The target is a BMC domain-containing protein from Clostridium.

Target sequence: MIKTIGMIELRSIAKGIEATDFMVKASQVEVVFSRTVCPGKYIILISGDVAEVEEAINKGLSISENYVVDKLILPSIYNGLLDGIKGKIIILDFDSIGIMEFSNISSSIVAADISCKSGNVNLLRLRLGMGIGGKSYFIISGDVSSVKEALEAASHGINKKKLISKVLIPSPDKELFKNLI

Starting minibinder sequence: SLPGETDAQMRRRAWLVMLKAAARVGVSRADAEKRFNKYDNDQLRFFLELNPEVAEEVLEEEEAAGQ

Folding the sequences together gives this model.
């Protein structure tokens, strides 16, 4: 029920594959994905109980050696976070949208979690590195004040040097909205 | 929109879809009702369009229940 996310980003594809195998053998975790990301990096995302995720991440870091670019353990995640990552979304609000874009992958995960916990907003998309040069972004929806509040909360909870842009669009065009999701 | 569906029928269907969708994402019935009540018929038709899988599930459940 309560889930933790763990992430390792590596500069080596072969070590990433090896690390994934050791991690799933070390503890009871779900591999959300283990795949290449541009440019020439590898990302491992796991979920499970906090103790299992911590154990898997510690093992994965040991195997990954000097190839680690970034890491994350995020306990007690927003209930819809994994669905957003997997692209399984449900849209309750379309009054306005908020978008945050980051130069790295982990910042978007943290910021999306903070946003969705801080306001009455829905996560519409959380895109992690695929086809966008190792960047990441998320999209949330809700009424204007809720979205504004959520984006502000996320801005205070992340390293602002990683934040590329933050956008609020009230009453987004319906055709645009359909193309974003 | 379904063939021959009145505005009242569409609003009832939209409510059922919103209730099911809200339950899946952990939104309370009260908050779902606030969202539903602020939307006009065009907005509710758009809501249904944006959630086709949930809408289909509700339609299947209504047909099975003889609703």
């Amino acid at each position: 029920m309560i889930k933790t996310i763990g992430m390792i980003e590596l500069r080596s594809i072969a070590k990433g594959i090896e690390a994934t195998d050791f991690m799933v053998k070390a503890s009871q975790v779900e591999v959300v994905f283990s795949r290449t990301v541009c440019p020439g990096k590898y990302i491992i995302l796991i979920s499970g109980d906090v103790a299992e995720v911590e154990e898997a991440i510690n093992k994965g870091l040991s195997i990954s050696e000097n190839y680690v670019v970034d890491k994350l353990i995020l306990p007690s995640i927003y209930n819809g976070l994994l669905d957003g990552i997997k692209g399984k979304i449900i849209i309750l609000d379309f009054d306005s949208i908020g978008i945050m874009e980051f130069s790295n992958i982990s910042s978007s995960i943290v910021a999306a979690d903070i946003s969705c916990k801080s306001g009455n907003v829905n996560l519409l998309r959380l895109r992690l590195g695929m086809g966008i040069g190792g960047k990441s972004y998320f999209i949330i929806s809700g009424d204007v004040s809720s979205v504004k509040e959520a984006l502000e909360a996320a801005s205070h909870g992340i390293n602002k040097k990683k934040l590329i842009s933050k956008v609020l669009i009230p009453s987004p065009d319906k055709e645009l909205f359909k193309n974003l999701i | 929109s379904l063939p021959g569906e009145t505005d009242a029928q569409m609003r009832r269907r939209a409510w059922l879809v919103m209730l099911k969708a809200a339950a899946r994402v952990g939104v309370s019935r009260a908050d779902a009702e606030k969202r539903f009540n602020k939307y006009d018929n065009d907005q509710l038709r758009f809501f249904l369009e944006l959630n086709p899988e949930v809408a289909e599930e509700v339609l299947e459940e209504e047909e099975a229940a003889g609703q």

Every structure and binding outcome described here comes from computation, not from experiment.

## Step 1: Phe47Tyr and Leu50Ile

In binder helix 3, Phe47 rests against target Leu92 and Phe94, and Leu50 against target Ile91, Phe94 and Phe177. Together, Phe47Tyr and Leu50Ile are predicted to improve binding, and the variant becomes the incumbent, the design on which further changes are made. Tyr47 keeps its predecessor's packing and hydrogen-bonds to the backbone of target Ile91, while Ile50 trades target Phe94 for Lys178 and Ile181. Either the added hydroxyl or the repacking could be responsible.

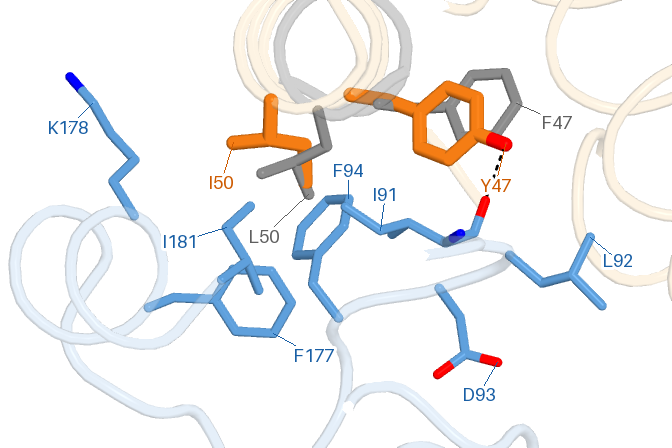
Phe47Tyr and Leu50Ile, with old side chains gray, new ones orange, and target residues including Ile91, Phe94 and Phe177 blue. Dashes in these pictures mark polar contacts in a single prediction; some don't hold up in repeat predictions, and the text doesn't count them.

## Step 2: Gly26Gln and Arg35Ser

Binder Gly26, in a loop, has no stable partner, whereas Arg35 in helix 2 forms a salt bridge with target Asp93 and a hydrogen bond with Asn120. The pair of changes is predicted to be harmful and is dropped. Gln26 hydrogen-bonds to target Asn79, but Ser35 hardly reaches Asp93, so the lost charge pairing may outweigh the gain.

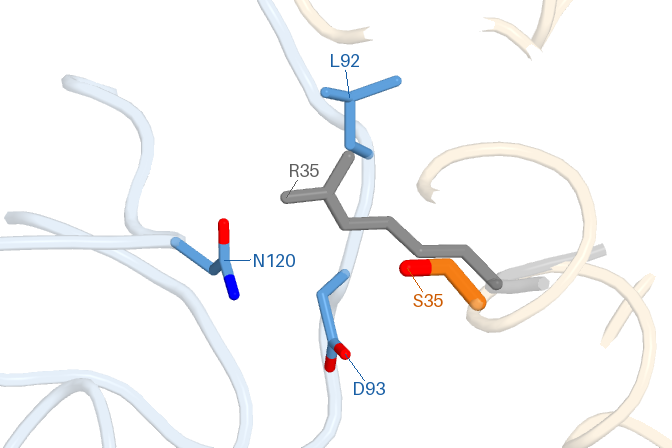
Arg35Ser beside target Leu92, Asp93 and Asn120.

## Step 3: Asp42Glu

Asp42, in binder helix 3, makes no lasting contact with the target. Lengthening it to glutamate is predicted to be harmless but no improvement, and the incumbent stands. Glu42 forms a salt bridge with target Lys174, perhaps too exposed to water to add much.

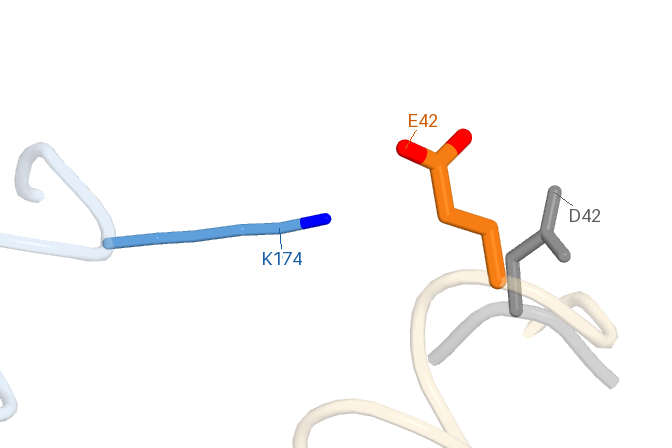
Asp42Glu beside target Lys174.

## Step 4: Lys38Gly and Glu49Gln

Binder Lys38 (helix 2) and Glu49 (helix 3) form salt bridges with target Asp95 and Lys178, respectively. Replacing both is predicted to be severely damaging, and neither change is kept. Both bridges disappear, and glycine may also loosen the helix, although these costs cannot be separated.

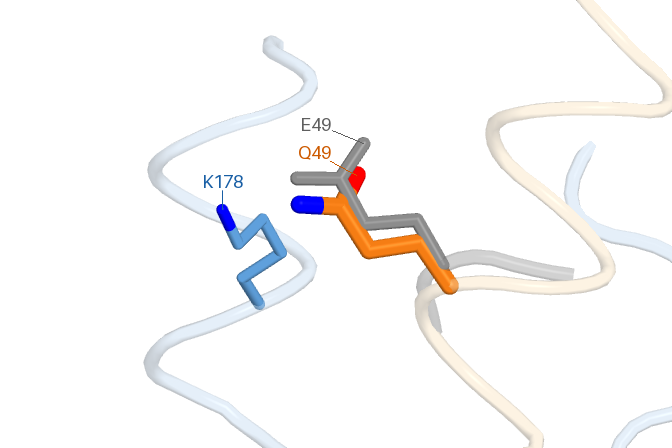
Glu49Gln beside target Lys178.

## Step 5: Asn51Leu

The binder's loop residue Asn51 lies against target Ile91. Leucine here is predicted to impair binding and is discarded. It touches both Ile89 and Ile91 of the target, but binder Val25 and Tyr47 lose their packing on target Leu92, which may be the greater cost.

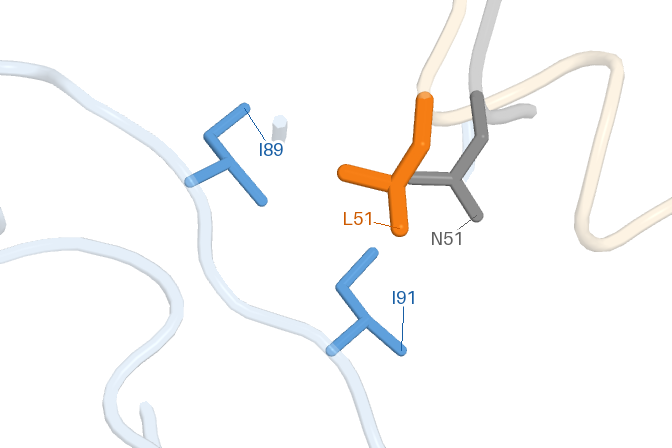
Asn51Leu beside target Ile89 and Ile91.

## Step 6: Tyr39Met

From a binder loop, Tyr39 contacts target Asp93 and Phe94 and hydrogen-bonds to Asp95. The change to methionine is predicted to be harmful, so tyrosine stays. Met39 retains only the Phe94 contact, and binder Lys38 loses its salt bridge to Asp95, suggesting that the tyrosine helps organize this polar patch.

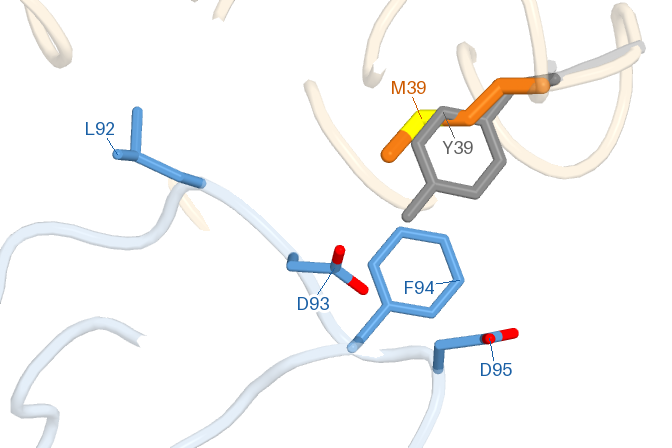
Tyr39Met beside target Leu92 through Asp95.

## Step 7: Arg35Leu and Gln43Glu

Binder Arg35 engages target Asp93 and Asn120, while Gln43 in helix 3 leans on target Phe94. This combination is predicted to be damaging and is set aside. Leu35 packs against target Leu92 and Asp93, and Glu43 still meets Phe94. Removing a positive charge and adding a negative one probably suits this acidic target loop poorly.

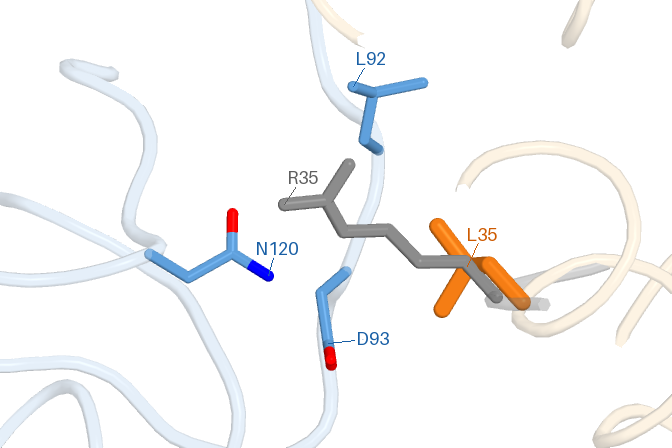
Arg35Leu beside target Leu92, Asp93 and Asn120.

## Step 8: Phe46Leu

Phe46, in binder helix 3, sits among target Phe94, Lys174, Phe177 and Lys178. Phe46Leu is predicted to impair binding greatly, leaving the incumbent in place. The variant cannot be reliably positioned on the target, plausibly because leucine fills this site less well than an aromatic ring.

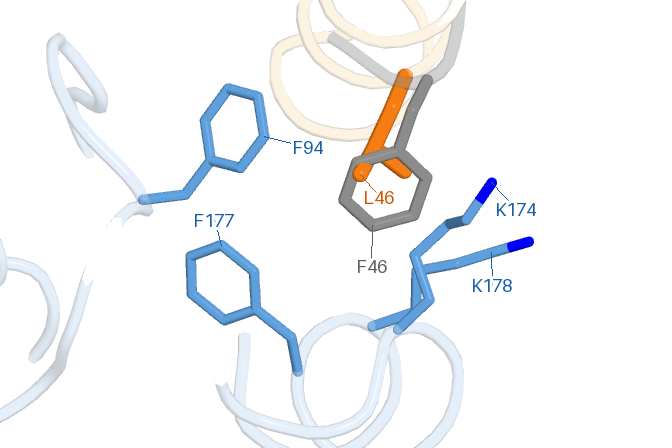
Phe46Leu among target Phe94, Lys174, Phe177 and Lys178.

## Step 9: Val27Ala

Val27, in the loop after binder helix 1, contacts target Leu92. Trimming it to alanine is predicted to be highly advantageous, giving a new incumbent. Ala27 only grazes Leu92, so its own contacts do not explain the gain. The smaller residue may let helix 2 resettle: binder Asp31 takes over the hydrogen bond to target Asn120 from Arg35, which exchanges its salt bridge for a hydrogen bond to the Leu92 backbone.

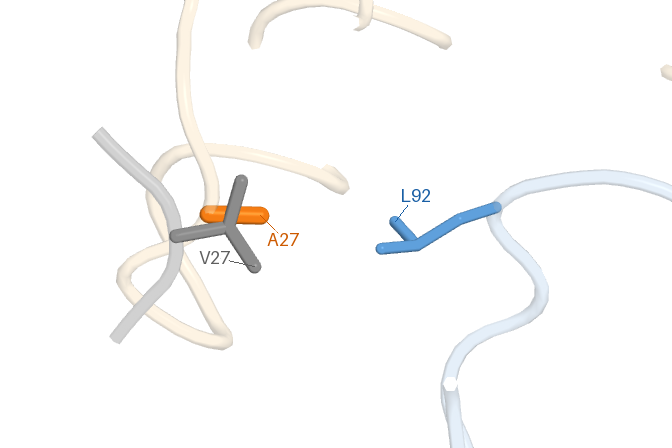
Val27Ala beside target Leu92.

## Step 10: Phe46Trp and Tyr47Phe

Binder Phe46 occupies the site around target Phe94 and Phe177, while Tyr47 contacts target Ile91, Leu92 and Phe94. The two changes are predicted to be very harmful and are not retained. Trp46 keeps the same neighbors, but Phe47 touches only Phe94 and lacks the hydrogen bond to Ile91. The missing hydroxyl is a likely cause, though tryptophan's bulk may contribute.

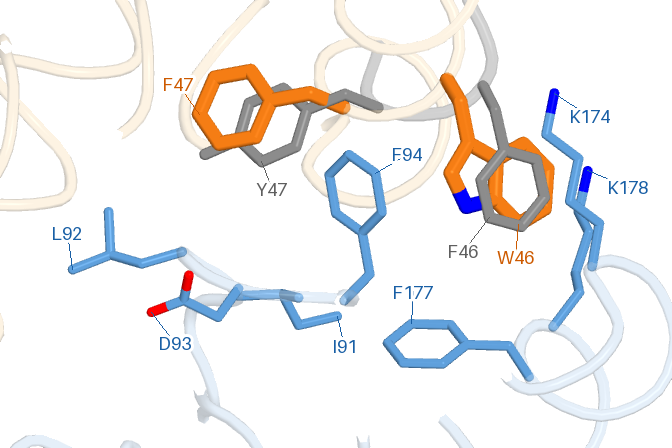
Phe46Trp and Tyr47Phe with target residues including Ile91, Phe94 and Phe177.

## Step 11: Tyr47Gln and Asn51Phe

In the incumbent, binder Tyr47 and Asn51 both touch target Ile91 and hydrogen-bond to its backbone. Changing them together is predicted to impair binding sharply, so both remain. No dependable bound arrangement emerges, possibly because two backbone anchors are disturbed at once.

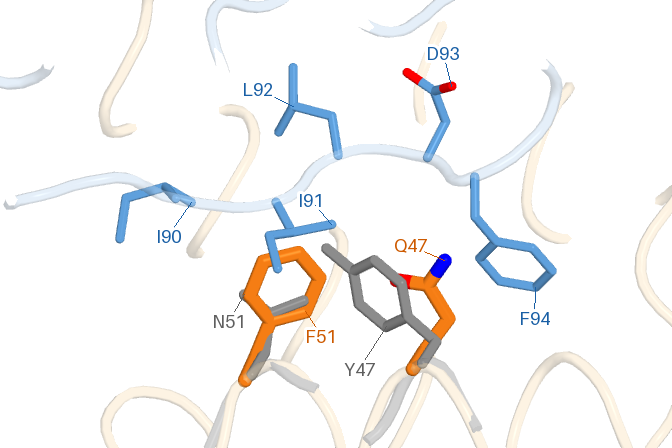
Tyr47Gln and Asn51Phe, overlaid on the earlier design's pose, beside target Ile90 through Phe94.

## Step 12: Ala32Val and Phe46Leu

Binder Ala32, in helix 2, has no regular target contact, while Phe46 spans target Phe94, Lys174, Phe177 and Lys178. The pair is predicted to be strongly damaging and is dropped. Val32 gains no partner, and Leu46 misses Phe177. Given step 8, the leucine probably accounts for much of the loss.

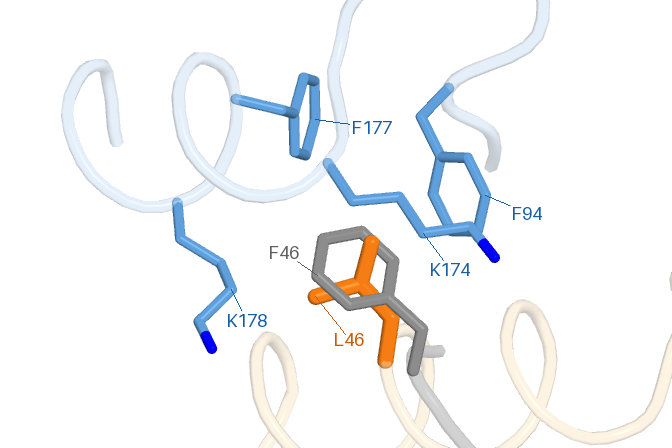
Phe46Leu with target Phe94, Lys174, Phe177 and Lys178.

## Step 13: Ala22Glu and Phe46Asp

Ala22, in binder helix 1, just brushes target Leu92, and Phe46 lies against target Phe94 and Phe177. Acidic residues at both positions are predicted to be very harmful, and the incumbent holds. The modelled complex is too uncertain to assign contacts, but burying a carboxylate between aromatic rings is probably costly.

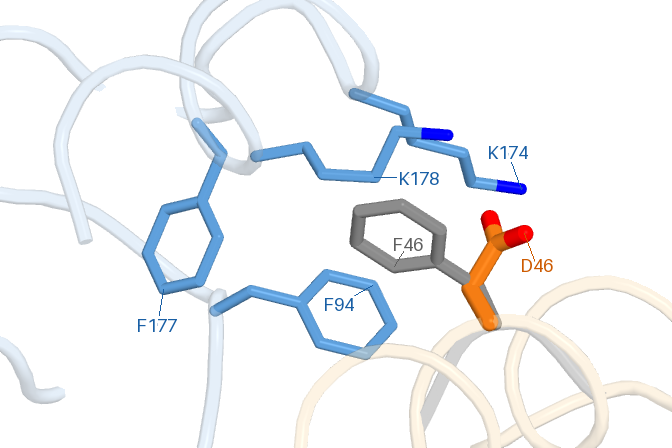
Phe46Asp, overlaid on the earlier design's pose, among target Phe94, Lys174, Phe177 and Lys178.

## Step 14: Arg24Lys and Asp31Glu

Binder Arg24 (helix 1) lies along target Ile90, and Asp31 (helix 2) hydrogen-bonds to target Asn120. These changes are predicted to be tolerated, without benefit, and are not adopted. Lys24 preserves the packing, while Glu31 loses the hydrogen bond. Binder Arg35 swaps its backbone bond for a salt bridge to target Asp95, which may compensate.

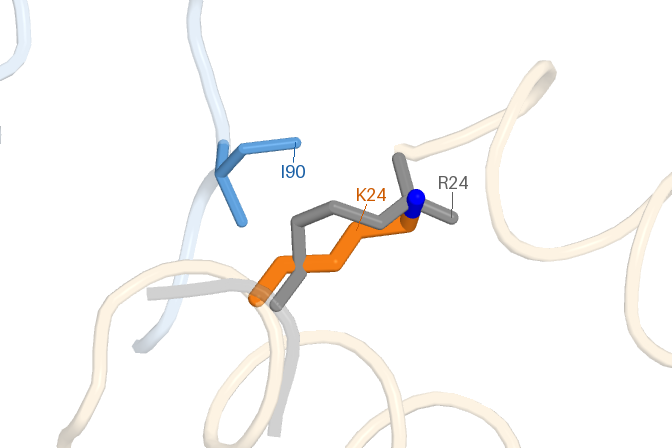
Arg24Lys beside target Ile90.

## Step 15: Ala22Leu and Ile50Leu

Binder Ala22 skims target Leu92, while Ile50 contacts target Ile91, Phe177 and Ile181. Leucine at both positions is predicted to impair binding substantially, and the variant is discarded. Leu22 adds no packing and Leu50 loses Ile181, a small difference that does not fully explain so large a drop.

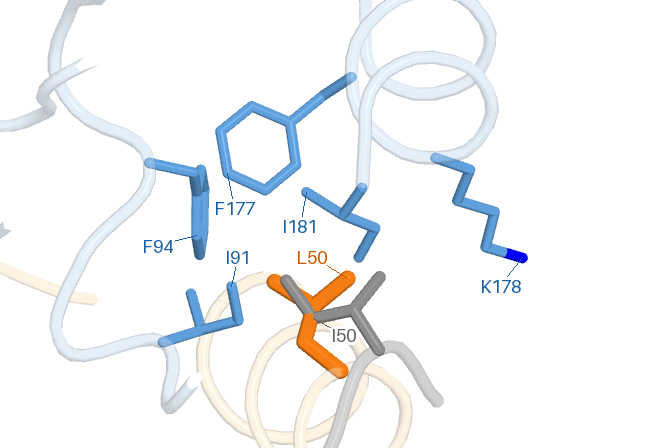
Ile50Leu with target residues including Ile91, Phe177 and Ile181.

## Step 16: Val25Lys and Asp31Leu

Val25, in binder helix 1, touches target Ile90 and Leu92, and Asp31 hydrogen-bonds to target Asn120. The pair of changes is predicted to be helpful and enters the incumbent. Lys25 keeps both contacts and adds a hydrogen bond to target Asn122, while Leu31 rests on Asn120. Binder Arg35 now forms salt bridges with target Asp93 and Asp95. A more positive binder may suit these aspartates, but neither change can be credited alone.

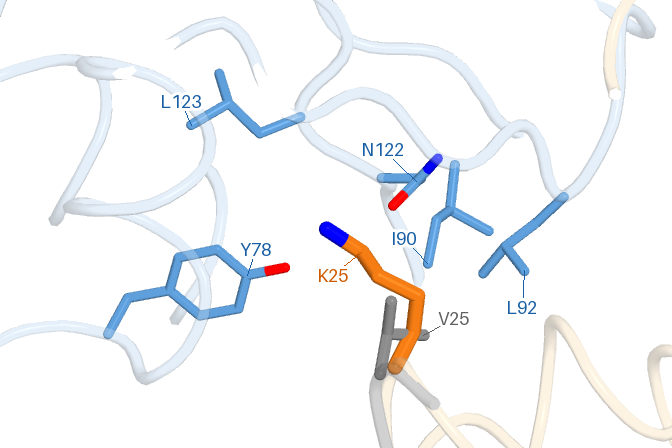
Val25Lys with target residues including Ile90, Leu92 and Asn122.

## Step 17: Leu31Tyr and Lys38Tyr

Binder Leu31 contacts target Asn120, and Lys38 pairs with target Asp95. Two tyrosines here are predicted to be highly damaging and are not kept. Tyr31 adds packing on target Leu92 and a hydrogen bond to Asp93, but Tyr38 finds no stable partner and binder Arg35 loses its bridge to Asp93. Weaker charge pairing with this loop is the likely reason, despite a new bridge from binder Lys34 to target Asp143.

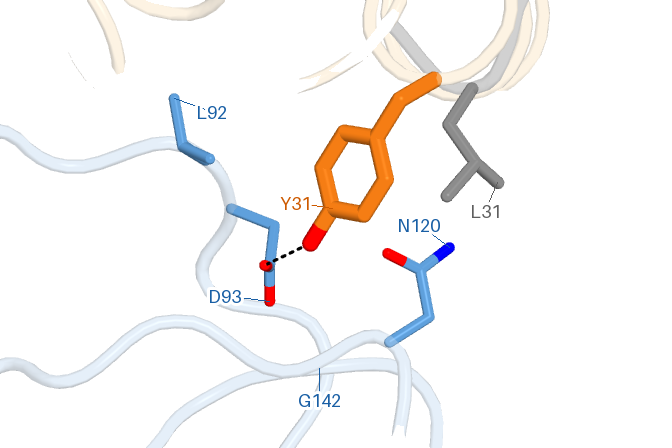
Leu31Tyr beside target Leu92, Asp93, Asn120 and Gly142.

## The resulting design

The best design is that of step 16, which carries Val25Lys, Val27Ala, Asp31Leu, Phe47Tyr and Leu50Ile and is predicted to bind far better than the start.

Final sequence: SLPGETDAQMRRRAWLVMLKAAARKGASRALAEKRFNKYDNDQLRFYLEINPEVAEEVLEEEEAAGQ

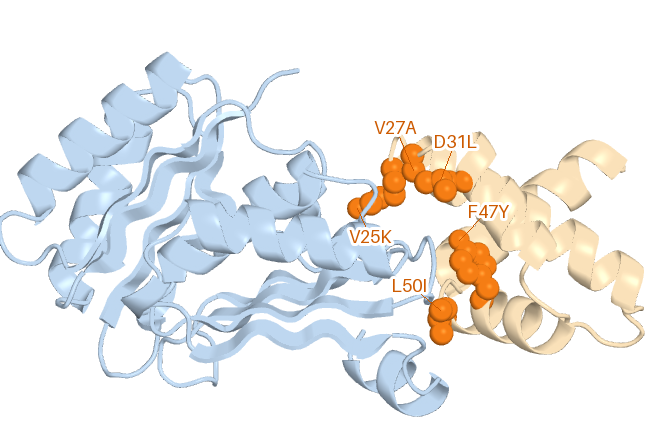
The final complex, with the target pale blue, the binder pale orange, and side chains that differ from the start as orange spheres.

The predictions favor a hydrophobic core on binder helix 3: phenylalanine at 46 against target Phe94 and Phe177, tyrosine at 47 bonded to the backbone of target Ile91, and isoleucine at 50 reaching target Ile181. Single changes support Phe46, along with the hydrogen-bonding Tyr39 and Asn51 and the small Ala27, whereas the evidence for 47 and 50 comes from paired changes.

Around this core, paired changes point to complementary charges, with binder Arg35 and Lys38 facing target Asp93 and Asp95, and binder Glu49 facing target Lys178. Binder Lys25 and Leu31 are favored together near target Asn122 and Asn120. The predictions argue against replacing Phe46, removing the hydrogen bonds to the target backbone, or giving up charge pairing with the acidic loop for extra hydrophobic contact.